# Designing an antibody Fv against a Spo0A C-terminal domain-containing protein

The target was a sporulation initiation factor Spo0A C-terminal domain-containing protein from a Clostridiaceae bacterium.

Target sequence: METRNREGLILIYACEFGLSLYKGTKYIRLILKHYMENGDFESAAGCKRAVSAAAKEAGIDTGNLKRGVLYSLRKNWAYGSAAAWKHYTGWEGAELPDKDAAIRLLCENYPAFEEKYTNGARIPSPWG

Starting Fv (heavy chain H: and light chain L:, each numbered sequentially; target residues carry no prefix): VH: QVQLVQSGAEVKKPGSSVKVSCKASGGTLYNPIISWVRQAPGQGLEWMGSIVLTNGIANYAQKFQGRVTITADESTSTAYMELSSLRSEDTAVYYCARLLGEILTHWGQGTLVTVSS VL: DIQMTQSPSSVSASVGDRVTITCRASQGIDEMLNWYQQKPGKAPKLLIYAVEFLHSGVPSRFSGSGSGTDFTLTISSLQPEDFATYYCQQGYSEITFGQGTKVEIK

Predicted complex (target, then binder):
Amino acid sequence: METRNREGLILIYACEFGLSLYKGTKYIRLILKHYMENGDFESAAGCKRAVSAAAKEAGIDTGNLKRGVLYSLRKNWAYGSAAAWKHYTGWEGAELPDKDAAIRLLCENYPAFEEKYTNGARIPSPWG
Amino acid sequence: QVQLVQSGAEVKKPGSSVKVSCKASGGTLYNPIISWVRQAPGQGLEWMGSIVLTNGIANYAQKFQGRVTITADESTSTAYMELSSLRSEDTAVYYCARLLGEILTHWGQGTLVTVSS
Amino acid sequence: DIQMTQSPSSVSASVGDRVTITCRASQGIDEMLNWYQQKPGKAPKLLIYAVEFLHSGVPSRFSGSGSGTDFTLTISSLQPEDFATYYCQQGYSEITFGQGTKVEIK
Repeated sequence: METRNREGLILIYACEFGLSLYKGTKYIRLILKHYMENGDFESAAGCKRAVSAAAKEAGIDTGNLKRGVLYSLRKNWAYGSAAAWKHYTGWEGAELPDKDAAIRLLCENYPAFEEKYTNGARIPSPWG
Repeated sequence: QVQLVQSGAEVKKPGSSVKVSCKASGGTLYNPIISWVRQAPGQGLEWMGSIVLTNGIANYAQKFQGRVTITADESTSTAYMELSSLRSEDTAVYYCARLLGEILTHWGQGTLVTVSS
Repeated sequence: DIQMTQSPSSVSASVGDRVTITCRASQGIDEMLNWYQQKPGKAPKLLIYAVEFLHSGVPSRFSGSGSGTDFTLTISSLQPEDFATYYCQQGYSEITFGQGTKVEIK
């Protein structure tokens, strides 16, 4: 997949979880970009490397990067994103997953989202 | 594939109110925020407000604060927009649209509301 | 409230022409700029989101660019189905639209 097409798909995916173009949501887009570029899909190790690479690109430490992402995710959970979390990740908890688990679930489930979109399968947000 | 289907056209007298419905069908919205946008004849687009279907929290454009009420019925996946104290300049097509990350991705067919004596 | 000013208000063009539409925001809106196409009697439909990303099914002759306050929609080779009105929209604050640019057959 071309890098520009992937960036657009990552944006749509993030928006499905109630993330928006608020400043904090740019970091999850960087994390997902690096997750897909590094090619190692053992979820724990790949996700950790993606977080580190995203933090380096953004010029901030990993703690601040994670904090920004989680603030945005928690804000949007109150506005009904739980259904998206169940659908895309299988998460059924009454609250947002704990910080590292939330980021890990987003990383782990993005490749399946991308595969369905690029193979012409219908993705609920894009109309076919 | 989700479709947004709106209620039919209405003719109203000045001073009255109108309530337009917007039902999501043909699929499930996993982040269900519905916006309302109107368009007067020959004019541009004007955002009125939005609502989260699952919890009923609404936001309103400052221009319409106090005259518009946006509500939701989660059980039927339906949003409603009610505009009060109608004037002739409220004659417009009223659209609902899905709001996803400040992007209006899916639009209803529109509902013409005509305000005349 | 962020004002979005489109230019030109209308353009007469022939099939095959390159058409450029600009949109200026009254303050910086980052990349929170979307474009919509609307044909007479129809609802608007999403064309480009976040400045540059084509919505699914949009032909590659459409492109978007810009940053900060100045944004451009380009149709590289106008087709008969492209005669429509185009709107920009910002999502940085309370959603506002440009006034529209009508692309007409010459």

All structures and binding effects described here were predicted by computation, not measured.

## The heavy-chain loops and CDR-L2

In round 1, variant H:Val52→Ser/H:Leu100→Ile showed a large predicted affinity loss against the template, the best design so far. H:Val52 had rested on Tyr79, and H:Leu100, in CDR-H3, on Cys15 and Glu16. Serine offers less nonpolar surface and isoleucine branches nearer the backbone, but without a reliable pose neither could be singled out.

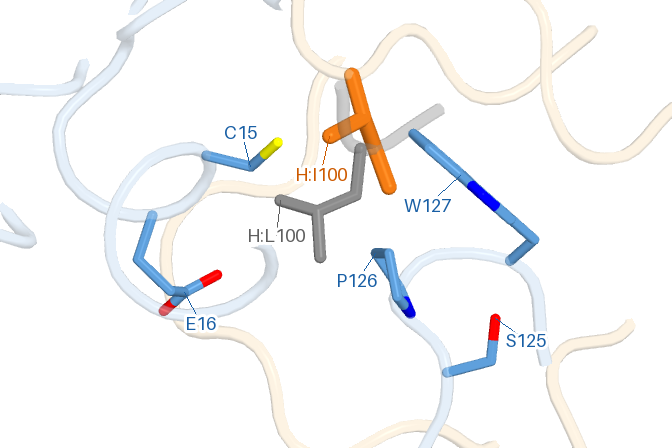
H:Leu100→Ile near Cys15 and Glu16, with the old side chain gray, the new one orange and target residues blue. The close-ups each come from a single predicted structure, whose polar contacts are dashed; the text counts only contacts that most of the models share.

Judged against the template, round 2's L:Met32→Trp/L:Phe53→Trp variant had a far looser predicted hold. L:Met32 had touched Leu21 and Tyr22, while L:Phe53 lay along a target helix at Arg4, Glu7, Gly8 and Leu11. The pose became uncertain, perhaps because tryptophan crowded either site.

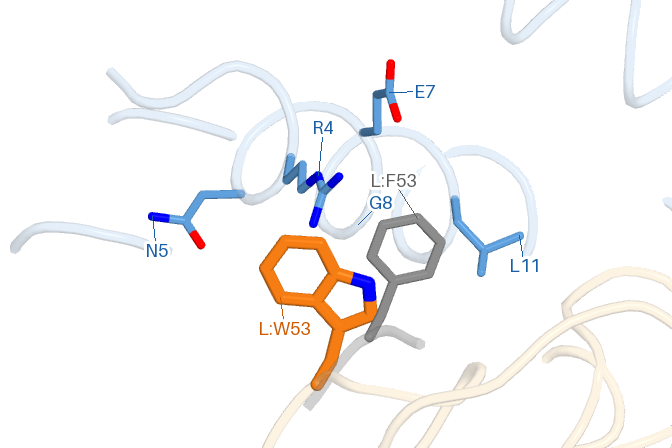
L:Phe53→Trp near Arg4, Glu7, Gly8 and Leu11.

With H:Tyr30→Phe/L:Ser56→Asn in place in round 3, predicted binding was about the same, and the template stayed. The phenyl ring kept Ala84 and His87 but lost Ala83. L:Asn56 turned a glancing contact with Tyr117 into packing and a hydrogen bond from its own backbone. Elsewhere H:Glu102 gained a bond to Ser20 and H:Ile57 left Tyr79, so gains and losses may have cancelled.

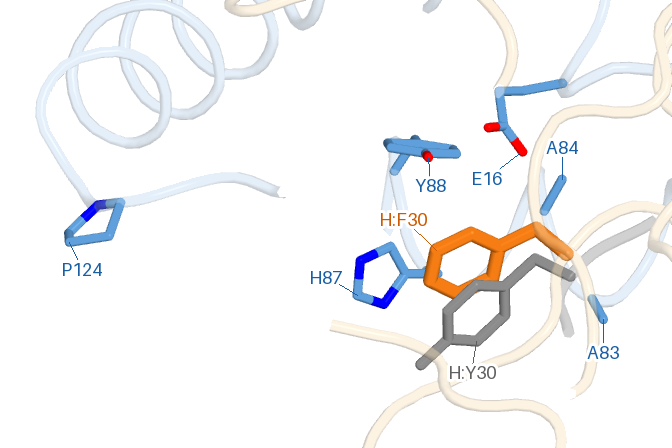
H:Tyr30→Phe near Ala83, Ala84 and His87.

Round 4's variant, H:Ile103→Tyr/L:Phe53→Trp, suffered a large predicted affinity loss. H:Ile103 had only grazed Ile12, and both mutations added bulk. No dependable pose emerged, as in round 2, casting suspicion on the shared tryptophan without isolating it.

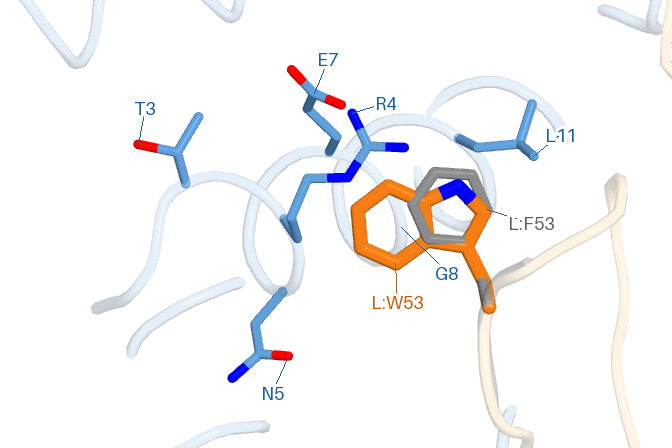
L:Phe53→Trp, laid onto the template's pose near Glu7, Gly8 and Leu11.

In round 5, the H:Asn31→Ser/L:Phe53→Tyr variant's modelled hold was much looser than the template's, and its placement uncertain. H:Asn31 had hydrogen-bonded to the Cys15 backbone, which the shorter serine might not reach. Tyrosine merely added a hydroxyl to the ring on the helix.

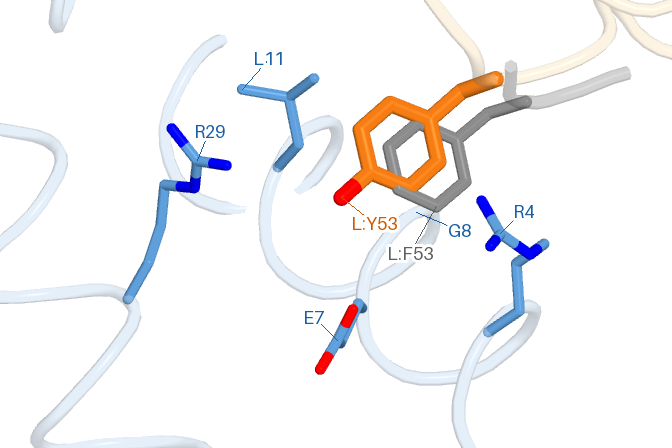
L:Phe53→Tyr near Arg4, Glu7, Leu11 and Arg29.

With H:Arg98→Glu/L:Phe53→Lys in round 6, predicted binding was far weaker. H:Arg98 had formed a salt bridge with Glu16, which glutamate would be expected to repel, and lysine replaced a flat ring with a flexible, charged chain. The model settled on no pose that could separate these effects.

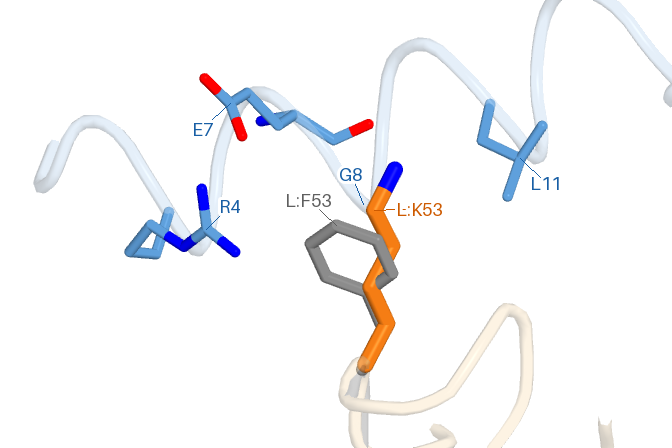
L:Phe53→Lys, laid onto the template's pose near Glu7, Gly8 and Leu11.

Variant H:Tyr30→Ser/H:Thr105→Leu, in round 7, brought a large predicted affinity loss and an unreliable pose. H:Thr105 had lacked steady contact, whereas H:Tyr30 had covered Ala83, Ala84 and His87. Since phenylalanine had been tolerated there, the ring plausibly mattered more than its hydroxyl.

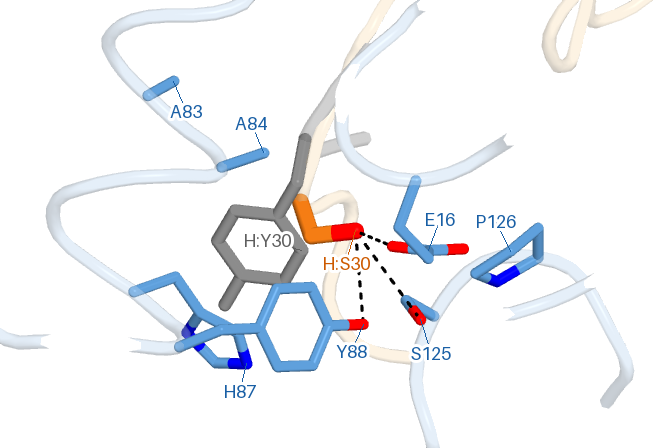
H:Tyr30→Ser near Ala83, Ala84 and His87.

## The light chain and the helix around Gly8

Judged against the template, round 8's L:Met32→Leu/L:Phe53→His variant had neither a firmer nor a looser predicted hold, and was set aside. Leucine preserved the packing on Leu21 and Tyr22. Histidine kept a ring over Glu7 and Gly8, apparently enough, although it lost Arg4 and Leu11, and L:Glu52 came near the like-charged Glu7.

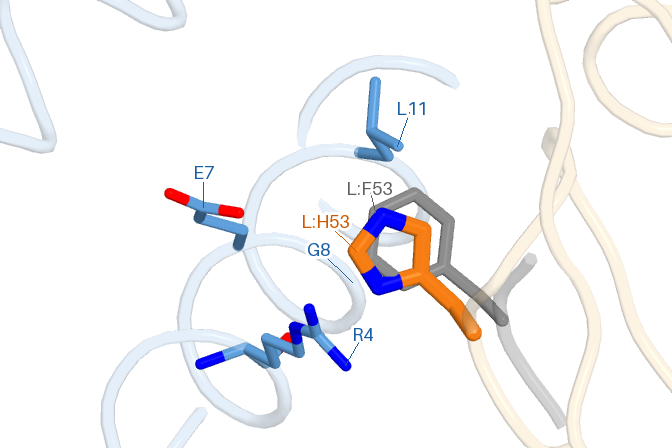
L:Phe53→His near Arg4, Glu7, Gly8 and Leu11.

With H:Thr105→Arg/L:Tyr49→Phe in round 9, predicted binding was far weaker. Yet H:Arg105 gained a salt bridge with Glu16, a bond to the Pro126 backbone and packing on Trp127. Framework residue L:Phe49 kept Leu11 and Ile12 and reached Trp127, but lost the tyrosine's packing and hydrogen bond at Gly8. That bond may have been important, or H:Thr105 may have been hard to replace.

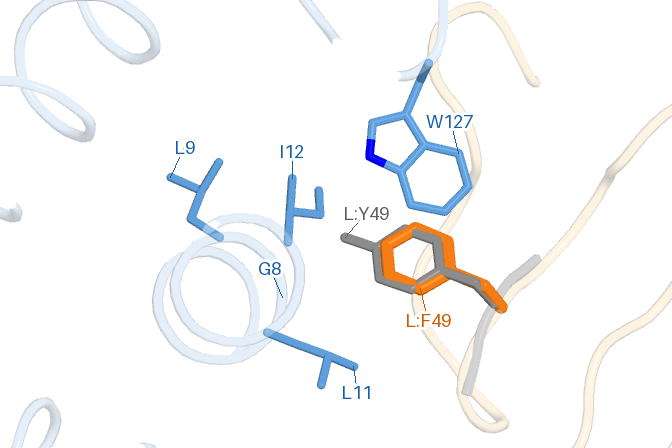
L:Tyr49→Phe near Gly8, Leu11, Ile12 and Trp127.

Round 10's variant, H:Leu29→Phe/L:His55→Trp, produced a predicted affinity gain and became the template. L:His55 had only brushed Trp127, but the larger indole packed on Ile12 and Ile123, and neighbouring L:Ser56 bonded to the Ile123 backbone. H:Val52 lost Tyr79. Neither heavy-chain side chain at position 29 held steady contact, so the new hydrophobic packing was the likelier, though unproven, cause.

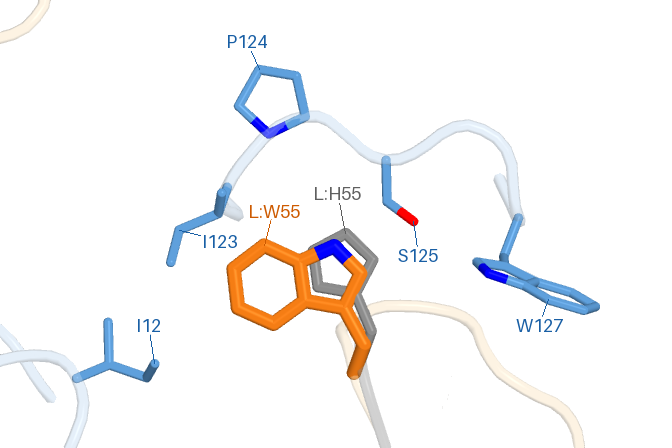
L:His55→Trp near Ile12, Ile123 and Trp127.

In round 11, the H:Ile57→Phe/L:Phe53→Tyr variant's computed hold matched the template's, which was retained. H:Phe57 lost the isoleucine's contact with Tyr79, while L:Tyr53 kept Glu7, Gly8 and Leu11 and hydrogen-bonded to Glu7. Tyrosine could therefore fit, pointing to H:Asn31→Ser in round 5, although the templates differed.

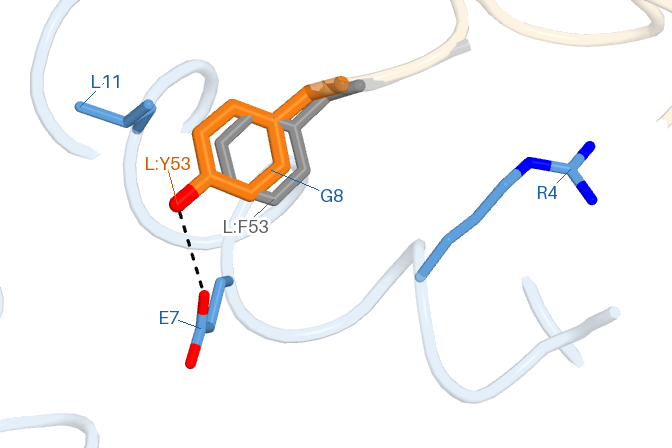
L:Phe53→Tyr near Glu7, Gly8 and Leu11.

## CDR-H3 and the loops around Leu21 and Tyr22

With H:Leu100→Gln/L:Asn34→Asp in round 12, predicted binding was much weaker and the pose indeterminate. H:Leu100 had packed on Ile12, Cys15 and Glu16, and L:Asn34 had grazed Leu21. A polar amide and a new charge may both have suited these largely nonpolar surroundings poorly.

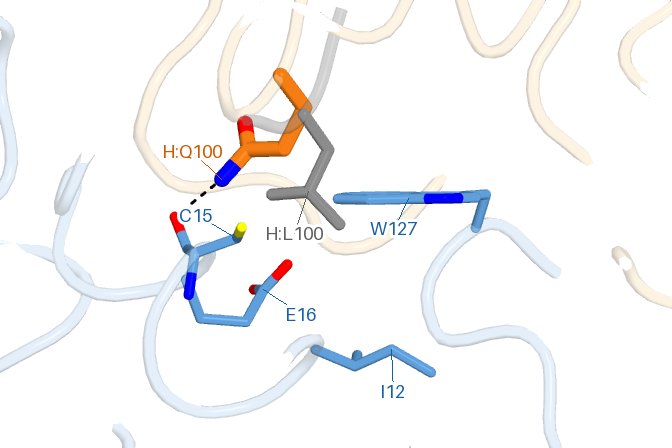
H:Leu100→Gln near Ile12, Cys15 and Glu16.

Variant L:Ile29→Val/L:Met32→Ala gave a predicted affinity gain in round 13 and was carried forward. L:Val29, like the isoleucine, had no stable target contact. L:Met32 had by then rested on Tyr22 and Lys23, whereas alanine only skimmed Leu21 and Tyr22. L:Glu31 lost Tyr22, but L:Tyr92 gained packing and a backbone hydrogen bond there, suggesting that smaller side chains let the loops settle differently.

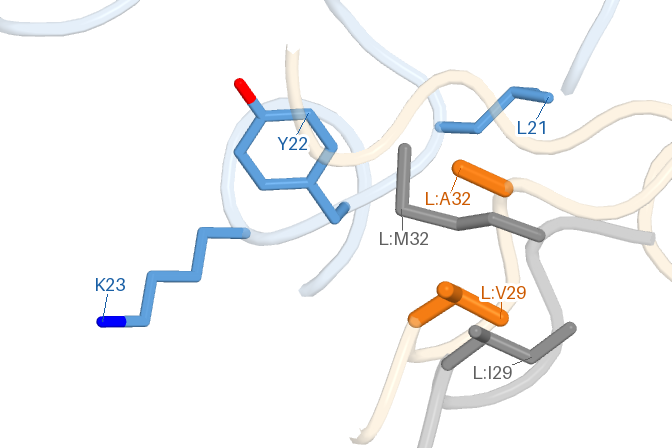
L:Ile29→Val/L:Met32→Ala near Leu21, Tyr22 and Lys23.

Against this template, round 14's H:Leu100→Ile/H:Gly101→Asp variant had a far looser predicted hold and no trustworthy pose. Isoleucine again altered the shape presented to Ile12, Cys15 and Glu16. H:Gly101 had lain lightly against Cys15 and Leu19, where aspartate's bulk and charge might not fit.

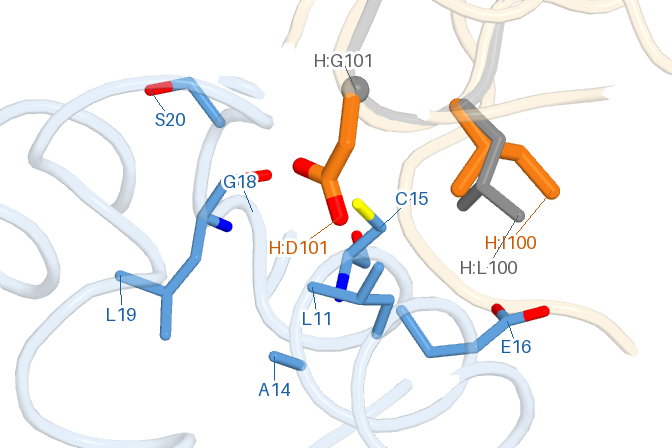
H:Leu100→Ile/H:Gly101→Asp, laid onto the template's pose near Cys15, Glu16 and Leu19.

With L:Ala32→Ser/L:Tyr92→Ser in round 15, predicted binding was about level, and the template stood. L:Ser32 packed on Leu21 and Tyr22, while L:Ser92 still touched Tyr22 but lost the backbone bond. H:Asn31 and L:Asp30 gained bonds to the backbones of Glu16 and Lys23, respectively, and H:Tyr30 lost one to His87. The ring of L:Tyr92 thus seemed dispensable.

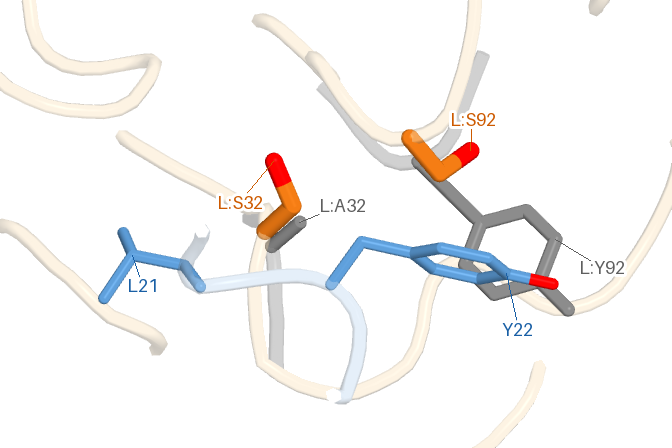
L:Ala32→Ser/L:Tyr92→Ser near Leu21 and Tyr22.

In round 16, variant L:Tyr92→Gly/L:Glu94→Gly yielded a predicted affinity gain and replaced the template. The local contacts did not explain it: L:Gly92 gave up the bond and most packing at Tyr22, and neither L:Glu94 nor its replacement engaged the target steadily. Farther away, H:Thr28 reached Pro124 and H:Phe29 packed on Ile12 and Glu16, while H:Arg98 lost its salt bridge and H:Glu102 its packing on Leu21. A more flexible CDR-L3 may have let the Fv reseat.

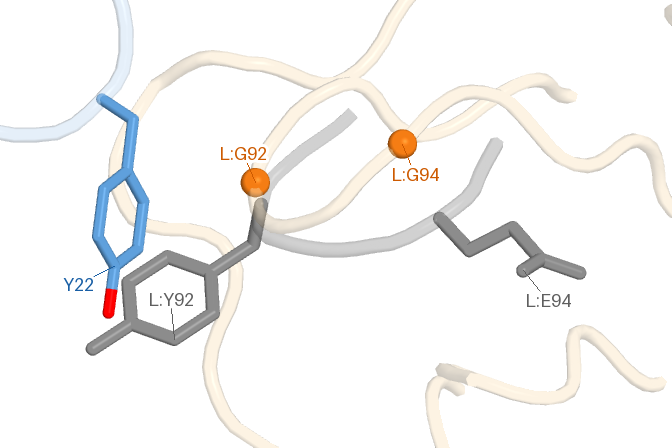
L:Tyr92→Gly/L:Glu94→Gly near Tyr22.

Judged against the template, round 17's L:Gly28→His/L:Phe53→Arg variant had a much looser predicted hold. L:His28, like glycine, only grazed Tyr22. L:Arg53 kept Leu11 and formed a salt bridge with Glu7, but lost Arg4 and Gly8 and approached the like-charged Arg29. L:Tyr49 also lost its packing on Gly8, and H:Pro32 left Gly80 and Ala83. The salt bridge apparently could not offset these changes.

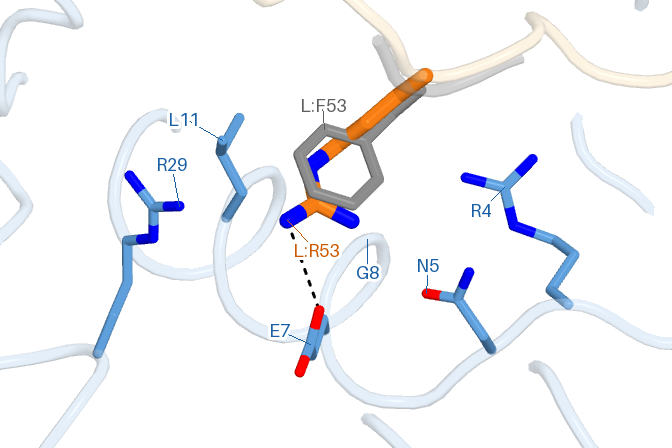
L:Phe53→Arg near Glu7, Gly8, Leu11 and Arg29.

## The interface as a whole

The best design came from round 16, combining H:Leu29→Phe with L:Ile29→Val/L:Met32→Ala/L:His55→Trp/L:Tyr92→Gly/L:Glu94→Gly. Its predicted binding was far stronger than the starting Fv's, and its interface was modelled with confidence.

Final sequences: VH: QVQLVQSGAEVKKPGSSVKVSCKASGGTFYNPIISWVRQAPGQGLEWMGSIVLTNGIANYAQKFQGRVTITADESTSTAYMELSSLRSEDTAVYYCARLLGEILTHWGQGTLVTVSS VL: DIQMTQSPSSVSASVGDRVTITCRASQGVDEALNWYQQKPGKAPKLLIYAVEFLWSGVPSRFSGSGSGTDFTLTISSLQPEDFATYYCQQGGSGITFGQGTKVEIK

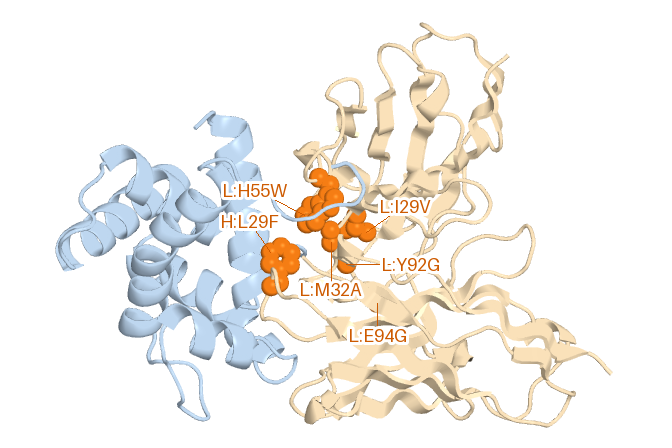
The final complex, with the target pale blue, the binder pale orange and side chains that differ from the start as orange spheres.

Because mutations came in pairs, individual preferences remained inferences. The predictions favored hydrophobic cover around Ile12, supplied by H:Phe29, H:Leu100 and L:Trp55, with the phenylalanine and tryptophan also reaching Ile123. Along the helix at Gly8, they favored L:Tyr49 with its hydroxyl and a single ring at L:53, whether phenylalanine, tyrosine or histidine.

They also favored an aromatic ring at H:30 against Ala84 and His87, H:Asn31 bonding to the target backbone, and small residues at L:32 and L:92 beside Tyr22. Aliphatic heavy-chain residues on Tyr79 and light-chain framework contacts with Trp127 completed the modelled interface.

The predictions argued against tryptophan or a long positive side chain at L:53, tryptophan at L:32, replacing H:Leu100 or H:Thr105, and negative charge at H:98 or H:101. Overall, they favored close nonpolar fit and hydrogen bonds to the target backbone over added salt bridges.